User: What surface of the target does this minibinder cover? The target is a plasmid stabilization protein from Bacteroidota.

Target sequence: MQIEVYSSFVRDSKKLPATIKVDIAEAISLMQTAKTFSDIPRVKAMQGGKKAKNAYRMRIADYRICFFFRNENIELVRVLPRKEVYKVFP

Starting binder: MSRAARAIRIYRRTKRGFAEQAERSGDEDSERAREAFELVDVFREGIREVFEDDEEFRELLAQ

A model of the two together, with the target as the first chain:
């Protein structure tokens, strides 16, 4: 699947522990090779009505990859501790 | 496959995936390509940090 990377995702990624950076790399490889959206593991839709439309999170240990899925593209926006996600994303 | 070999394989695969994507998208997506390759560099540094004392990693990386 095609992936767009936001500058905010890069900034978040730089702050991660090294072992989590490795886990994120694997998650992105899975997204790249997935044939359909449902093939991507550990994904849940964000709650919150119209603002959360097309918004998802993927679980990576105590972190979440926060992304939009629209127009058959994945848009990586944030990667945050699970406790911070609902405060800032979408 | 060892943890180091797997990590290098994942890094190389993700880098290749973004390179192929950027080629298909053309020049108008160059900012998008910049962010993707900056992210790939973040992964490279993370893998280097996790495996910096691993002799197998150093050998595989030199290939």
């Amino acid at each position: 699947m095609q992936i767009e990377v936001y500058s905010s995702f890069v900034r978040d990624s730089k702050k991660l522990p090294a072992t989590i950076k490795v886990d994120i790399a694997e998650a992105i490889s899975l997204m790249q090779t997935a044939k359909t959206f449902s093939d991507i593991p550990r994904v849940k839709a964000m709650q919150g009505g119209k603002k959360a439309k097309n918004a998802y999170r993927m679980r990576i240990a105590d972190y979440r990859i926060c992304f939009f899925f629209r127009n058959e593209n994945i848009e990586l926006v944030r990667v945050l501790p699970r406790k911070e996600v609902y405060k800032v994303f979408p | 496959m060892s943890r180091a070999a797997r990590a290098i394989r994942i890094y190389r695969r993700t880098k290749r995936g973004f390179a192929e994507q950027a080629e298909r998208s053309g020049d108008e997506d160059s900012e998008r390509a910049r962010e993707a390759f900056e992210l790939v560099d973040v992964f490279r540094e993370g893998i280097r940090e996790v495996f910096e004392d691993d002799e197998e990693f150093r050998e595989l990386l030199a290939q």

Expert: It covers the target's N-terminal strand and the helical stretches that follow. Target Ile3, Val5, Phe9, Ile24, Ala25 and Ile28 offer nonpolar surface, alongside charged Glu4, Lys14, Lys21 and Glu26. The binder lays its first two helices across this face. All structures and binding effects described here are computed, not measured.

User: With the starting design as the baseline, what does Thr14Lys/Leu39Val/Val50Thr do?

Expert: It gives a much poorer predicted binder. In helix 1, Lys14 keeps the threonine's contact with target Ile28 but loses Ser29 and a backbone hydrogen bond to Gln32. In helix 2, Val39 still meets target Val5 and Phe9, and Thr50 hydrogen-bonds to the backbone of target Ala18. A long, charged side chain may fit position 14 badly, though the substitutions cannot be separated.

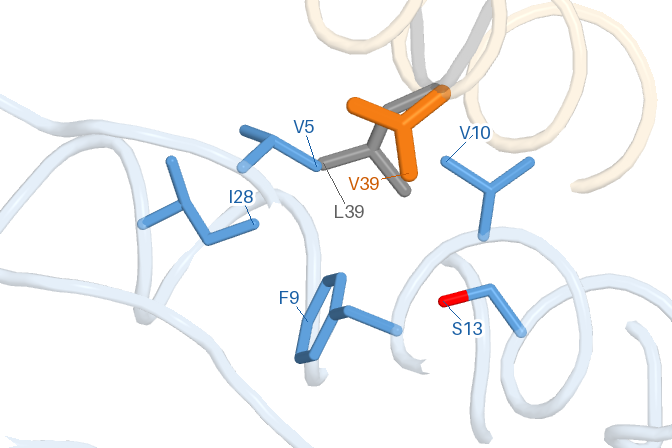
Binder Leu39Val near target Val5, Phe9 and Val10, with the old side chain gray, the new one orange and target residues blue. The close-ups each come from a single predicted structure, whose polar contacts are dashed; the description keeps to bonds found in a majority of the models.

User: And Thr14Ser/Gln21Phe/Leu39Val?

Expert: This too is a much poorer predicted binder. Ser14, lacking threonine's methyl group, makes no lasting contact. Phe21 in helix 1 cannot reproduce glutamine's hydrogen bond to the backbone of target Ile3. Val39 keeps its partners, but binder Phe18 leaves target Ile3 and Val5, suggesting a wider disturbance.

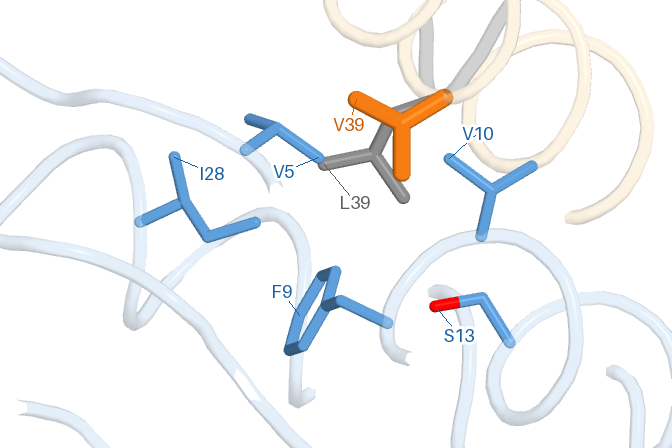
Binder Leu39Val beside target Val5, Phe9 and Ile28.

User: How does Gly17Glu/Phe18Leu/Glu38Phe fare?

Expert: Predicted binding is far poorer. Phe18 in helix 1 lay against target Ile3, Val5 and Ile28, whereas leucine only grazes Ile3 and Gln32, probably leaving that hydrophobic patch underfilled. Phe38 in helix 2 gives up the salt bridge to target Lys14, and Glu17 hardly engages the target.

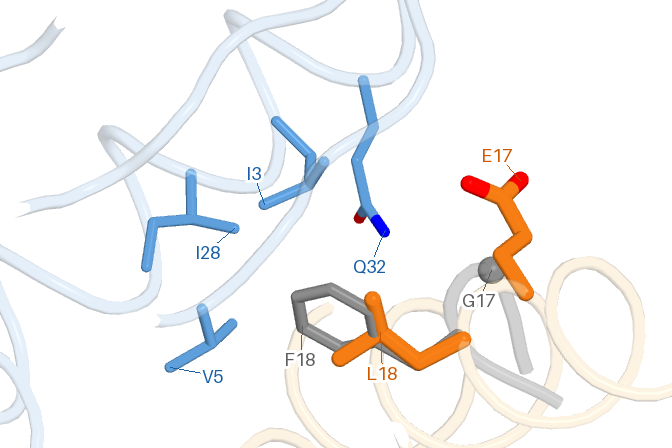
Binder Phe18Leu and Gly17Glu with target Ile3, Val5, Ile28 and Gln32.

User: What about Arg13Ser/Glu35Asp/Val42Ile?

Expert: The result is a comparable predicted binder. Position 13 only brushes the target either way. In helix 2, Asp35 keeps target Ser7 and trades Val5 for Val10, while Ile42 meets target Ser13, Lys14 and Lys21 just as valine did. The baseline stays.

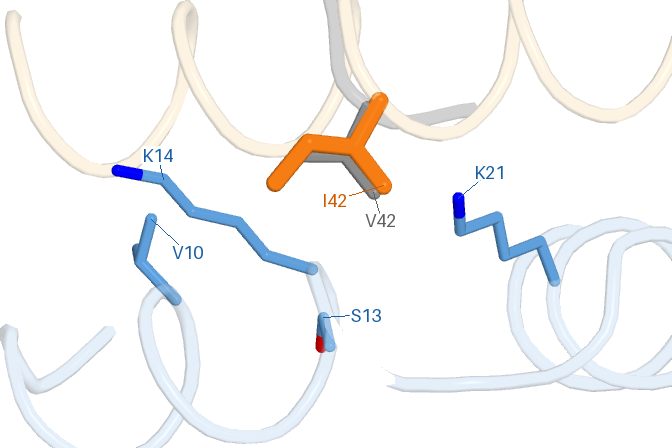
Binder Val42Ile against target Ser13, Lys14 and Lys21.

User: What happens with Ile10Trp/Gln21Leu/Gly46Glu?

Expert: It is a far poorer predicted binder, and no reliable bound arrangement emerges, so the new contacts are unknown. Ile10 in helix 1 rested on target Ala25 and Glu26, and Gly46 in helix 2 lay near target Ala18, Lys21 and Val22. Larger residues might crowd either spot, and Leu21 lacks glutamine's hydrogen-bonding amide.

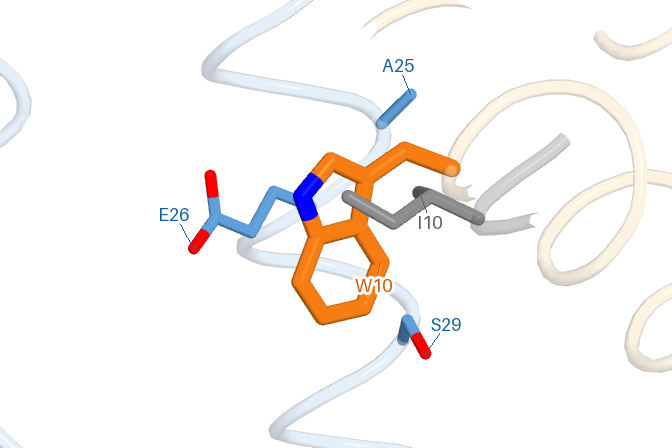
Binder Ile10Trp with target Ala25, Glu26 and Ser29.

User: And Thr14Val/Gly17Thr/Glu35Arg?

Expert: That makes a better predicted binder. Glu35 simply lay against target Val5 and Ser7. Arg35 retains both, reaches Tyr6, forms a salt bridge with Glu4 and hydrogen-bonds to the Val5 backbone. A long, positive side chain plausibly suits this acidic strand edge. Thr17 now rests on target Gln32, and Val14, shaped like threonine, keeps the backbone bond to Gln32. The credit belongs to the set, and all three enter the baseline.

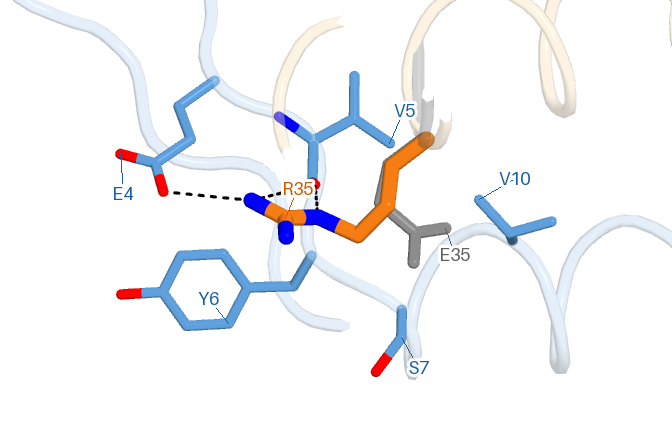
Binder Glu35Arg along target Glu4, Val5, Tyr6 and Ser7.

User: From there, what does Arg6Glu/Val14Leu/Arg35Glu do?

Expert: The design becomes a poorer predicted binder. Glu6 in helix 1 loses the salt bridge to target Glu26, and Glu35 loses the links to target Glu4 and the Val5 backbone. Leu14 gains target Ala25 and Ile28 but drops the Gln32 bond. Replacing bases with acids near target glutamates may contribute.

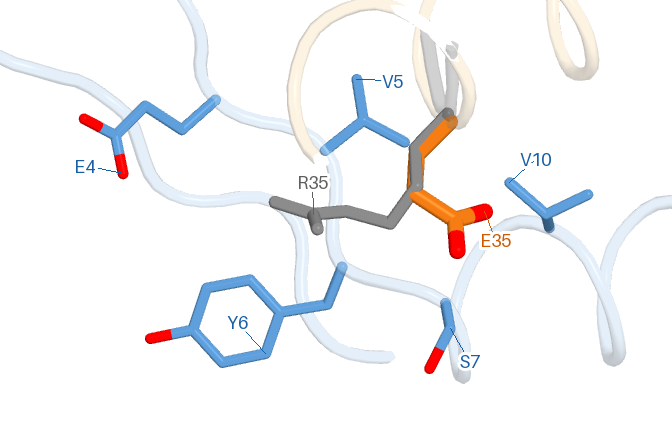
Binder Arg35Glu beside target Glu4, Val5 and Ser7.

User: How about Arg13His/Val42Glu/Glu49Tyr?

Expert: Predicted binding is essentially unchanged, so the baseline stands. His13 hydrogen-bonds to target Ser29. Glu42 exchanges some of valine's packing for a salt bridge with target Lys21, and Tyr49 in helix 2 touches target Ala18 as glutamate did. The new polar bonds may only offset the lost packing.

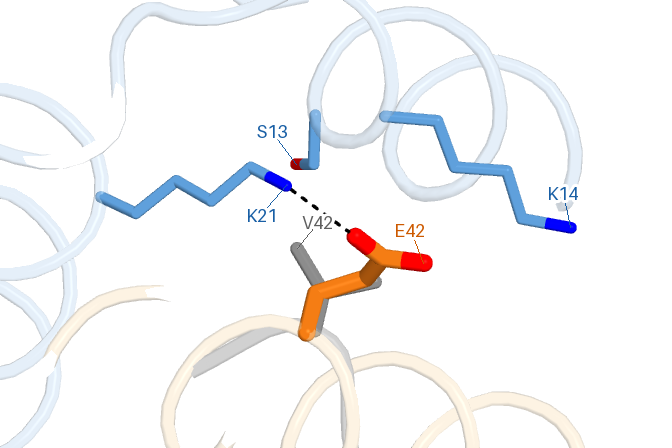
Binder Val42Glu with target Ser13, Lys14 and Lys21.

User: What comes of Arg6Ile/Phe18Val/Glu49Met?

Expert: A poorer predicted binder. Val18 appears too short to reach target Ile3, Val5 and Ile28, and merely skims Gln32. Ile6 cannot pair with target Glu26, while Met49 preserves the contact with target Ala18. The vacated hydrophobic patch is a likely cause.

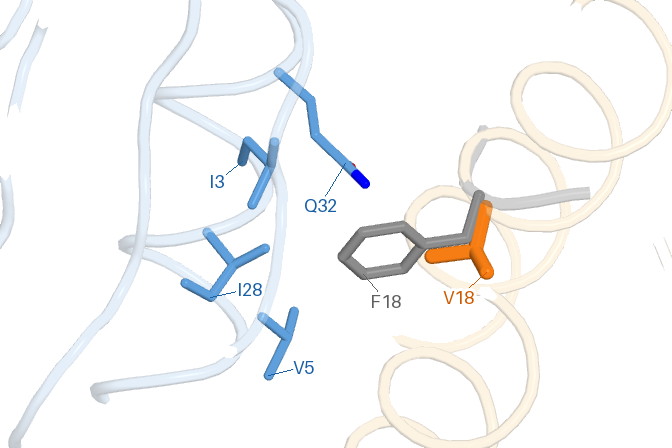
Binder Phe18Val near target Ile3, Val5, Ile28 and Gln32.

User: And Arg6Glu/Arg13Leu/Ala36Arg?

Expert: This predicted binder is on a par with the baseline, which is kept. Glu6 sits near the like charge of target Glu26, and Leu13 remains peripheral. Arg36 in helix 2 takes over the salt bridge to target Glu4 from binder Arg35. The Arg6 bridge therefore seems dispensable, at least in this combination.

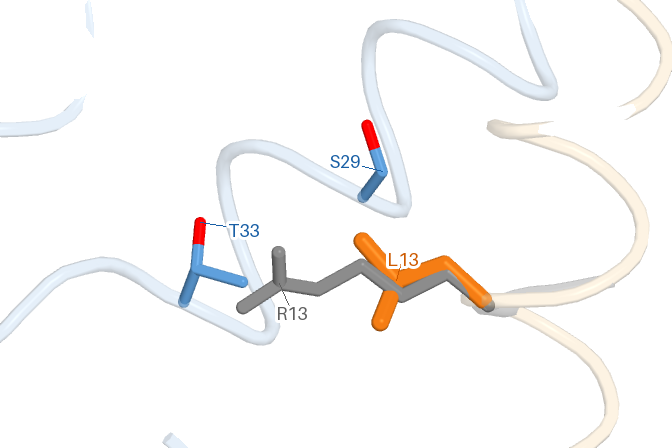
Binder Arg13Leu near target Ser29 and Thr33.

User: What does Arg6Trp/Ser25Val/Phe43Ile do?

Expert: It leaves predicted binding about level, and the baseline holds. Phe43 in helix 2 covered target Ile24, Ala25 and Ile28, while isoleucine keeps only Ala25. However, binder Leu39 now reaches Ile28, and Trp6 lies on target Val22 and Glu26, which may compensate. Val25 in helix 1 scarcely meets target Gln2.

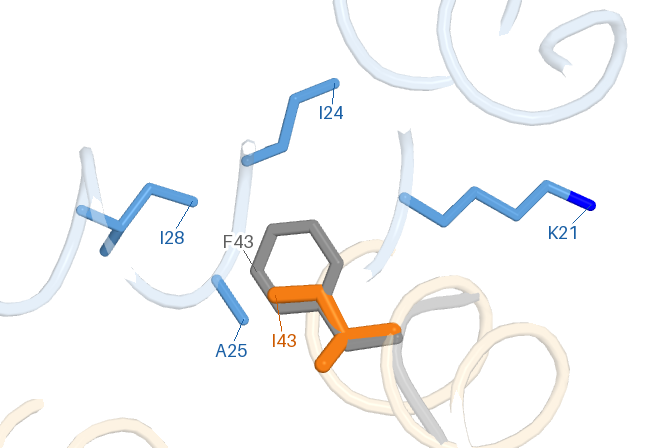
Binder Phe43Ile facing target Ile24, Ala25 and Ile28.

User: How does Glu23Arg/Ile47Ala/Arg58His turn out?

Expert: It is a better predicted binder, and all three substitutions join the baseline. The contacts do not explain why. Position 23 in helix 1 and position 58 in helix 3 have no lasting target contact before or after, and position 47 in helix 2 only grazes target Val22 either way. Binder Arg35 even loses its packing against target Val5, though it keeps the hydrogen bond.

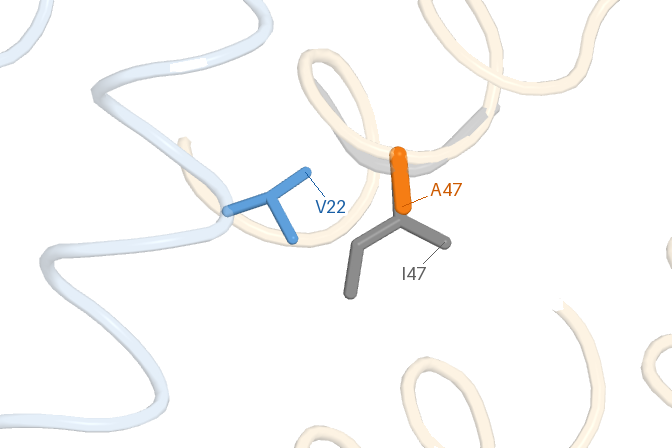
Binder Ile47Ala next to target Val22.

User: On that baseline, what about Ile10Lys/Phe18Thr/Arg35Leu?

Expert: This yields a much poorer predicted binder. Lys10 keeps target Glu26 but loses Ala25. Thr18 hydrogen-bonds to target Gln32 and abandons the hydrophobic patch, while Leu35 retains only target Ser7. The chemistry seems mismatched both ways, with polar groups replacing nonpolar packing and a hydrocarbon replacing a salt bridge.

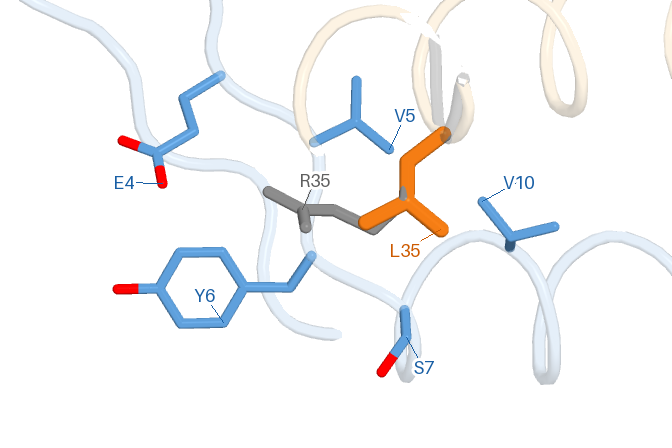
Binder Arg35Leu with target Glu4, Val5, Tyr6 and Ser7.

User: And Arg3Pro/Arg9Ala/Gln21Arg?

Expert: It is neither a better nor a poorer predicted binder, so nothing is carried forward. Positions 3 and 9 in helix 1 make no steady target contact. Arg21 swaps the hydrogen bond to the backbone of target Ile3 for one to Gln2. Binder Val14 loses its bond to target Gln32 without evident cost.

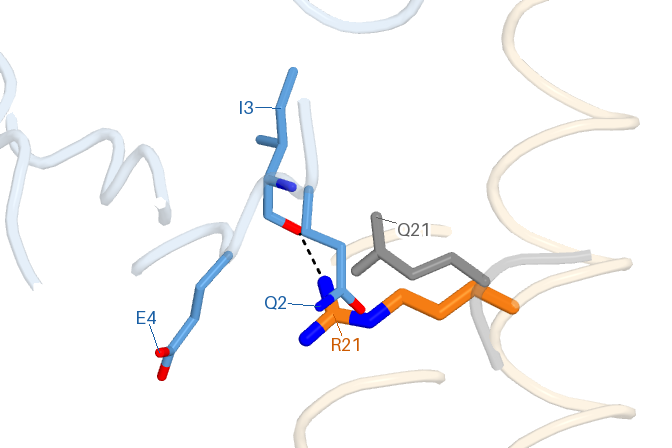
Binder Gln21Arg beside target Gln2, Ile3 and Glu4.

User: What follows from Arg6Glu/Phe18Pro/Ala36Ser?

Expert: The predicted binder is far poorer. Pro18 loses the ring's contacts and may distort helix 1, since binder Val14 and Thr17 lose their links to target Gln32. Ser36 stays marginal, and Glu6 again faces target Glu26. Because Arg6Glu was tolerated in another combination, proline is the likelier cause.

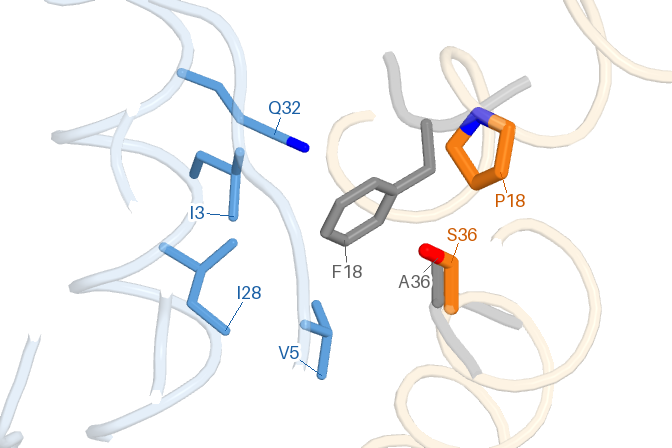
Binder Phe18Pro and Ala36Ser with target Ile3, Val5, Ile28 and Gln32.

User: How about Arg6Lys/Arg32Glu/Ala36Gly?

Expert: Predicted binding is similar, and the baseline remains. Lys6 preserves the salt bridge to target Glu26. Glu32 in helix 2 still touches target Glu4 but replaces a salt bridge with like charges, perhaps tolerably because binder Arg35 still pairs with Glu4. Gly36, like alanine, hardly reaches target Val5.

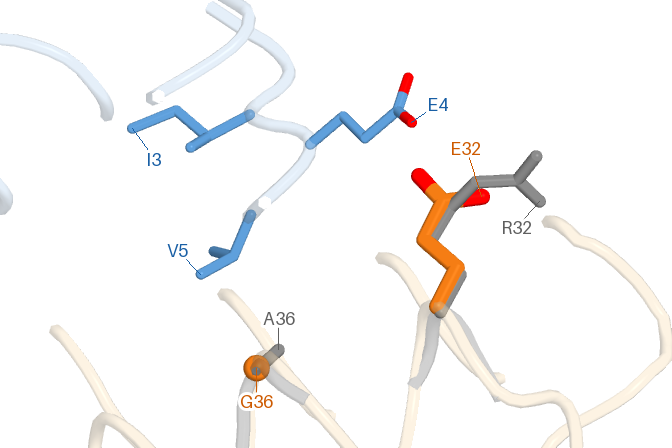
Binder Arg32Glu and Ala36Gly near target Ile3, Glu4 and Val5.

User: And Arg9Ala/Tyr11Ile/Gln21Arg?

Expert: It is an equivalent predicted binder and is not adopted. Ala9 stays clear of the target, and Ile11 in helix 1 just brushes target Ala25. Arg21 hydrogen-bonds to both target Gln2 and the Ile3 backbone, while binder Arg32 loses target Glu4, so the changes may cancel.

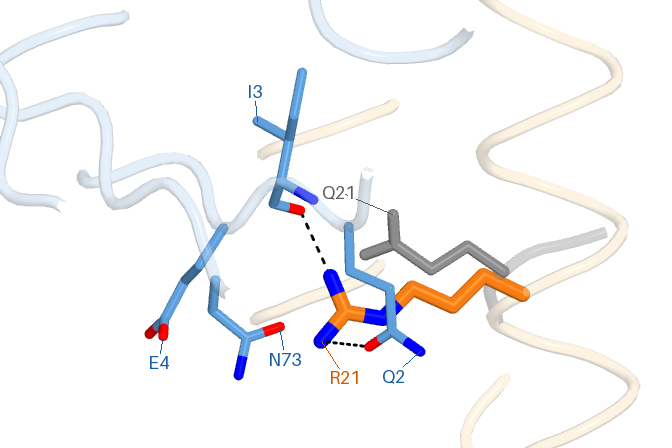
Binder Gln21Arg with target Gln2, Ile3, Glu4 and Asn73.

User: Which design is best overall?

Expert: The best predicted binder carries Thr14Val/Gly17Thr/Glu23Arg/Glu35Arg/Ile47Ala/Arg58His. It improves on the start, and its interface is modelled with confidence.

Final binder: MSRAARAIRIYRRVKRTFAEQARRSGDEDSERARRAFELVDVFREGAREVFEDDEEFHELLAQ

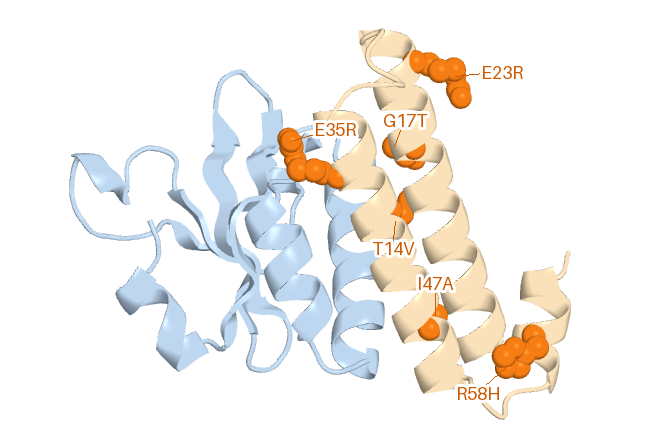
The final complex, with the target pale blue, the binder pale orange and side chains that differ from the start as orange spheres.

User: What does this target want from a binder?

Expert: The predictions favor a hydrophobic center with polar partners along the strand, although every trial combines substitutions, so individual roles are inferred. Binder Phe18 has the strongest support: it covers target Ile3, Val5 and Ile28, and every design replacing it is a poorer predicted binder. Ile10 on target Ala25 and Leu39 on target Val5 and Phe9 also look worth keeping. Phe43 extends the nonpolar contact, though isoleucine is tolerated in one combination.

Binder position 14 favors compact, branched valine or threonine, and Thr17 adds contact with target Gln32. Along the strand, the predictions favor Arg35 opposite target Glu4 and a hydrogen-bond donor, glutamine or arginine, at binder position 21. Binder Glu38 complements target Lys14, while positions 6, 13, 32, 42 and 49 accept varied side chains.

The predictions argue against smaller residues or proline at binder position 18, tryptophan or lysine at 10, lysine, serine or leucine at 14, and hydrophobic replacements at 21 or 35.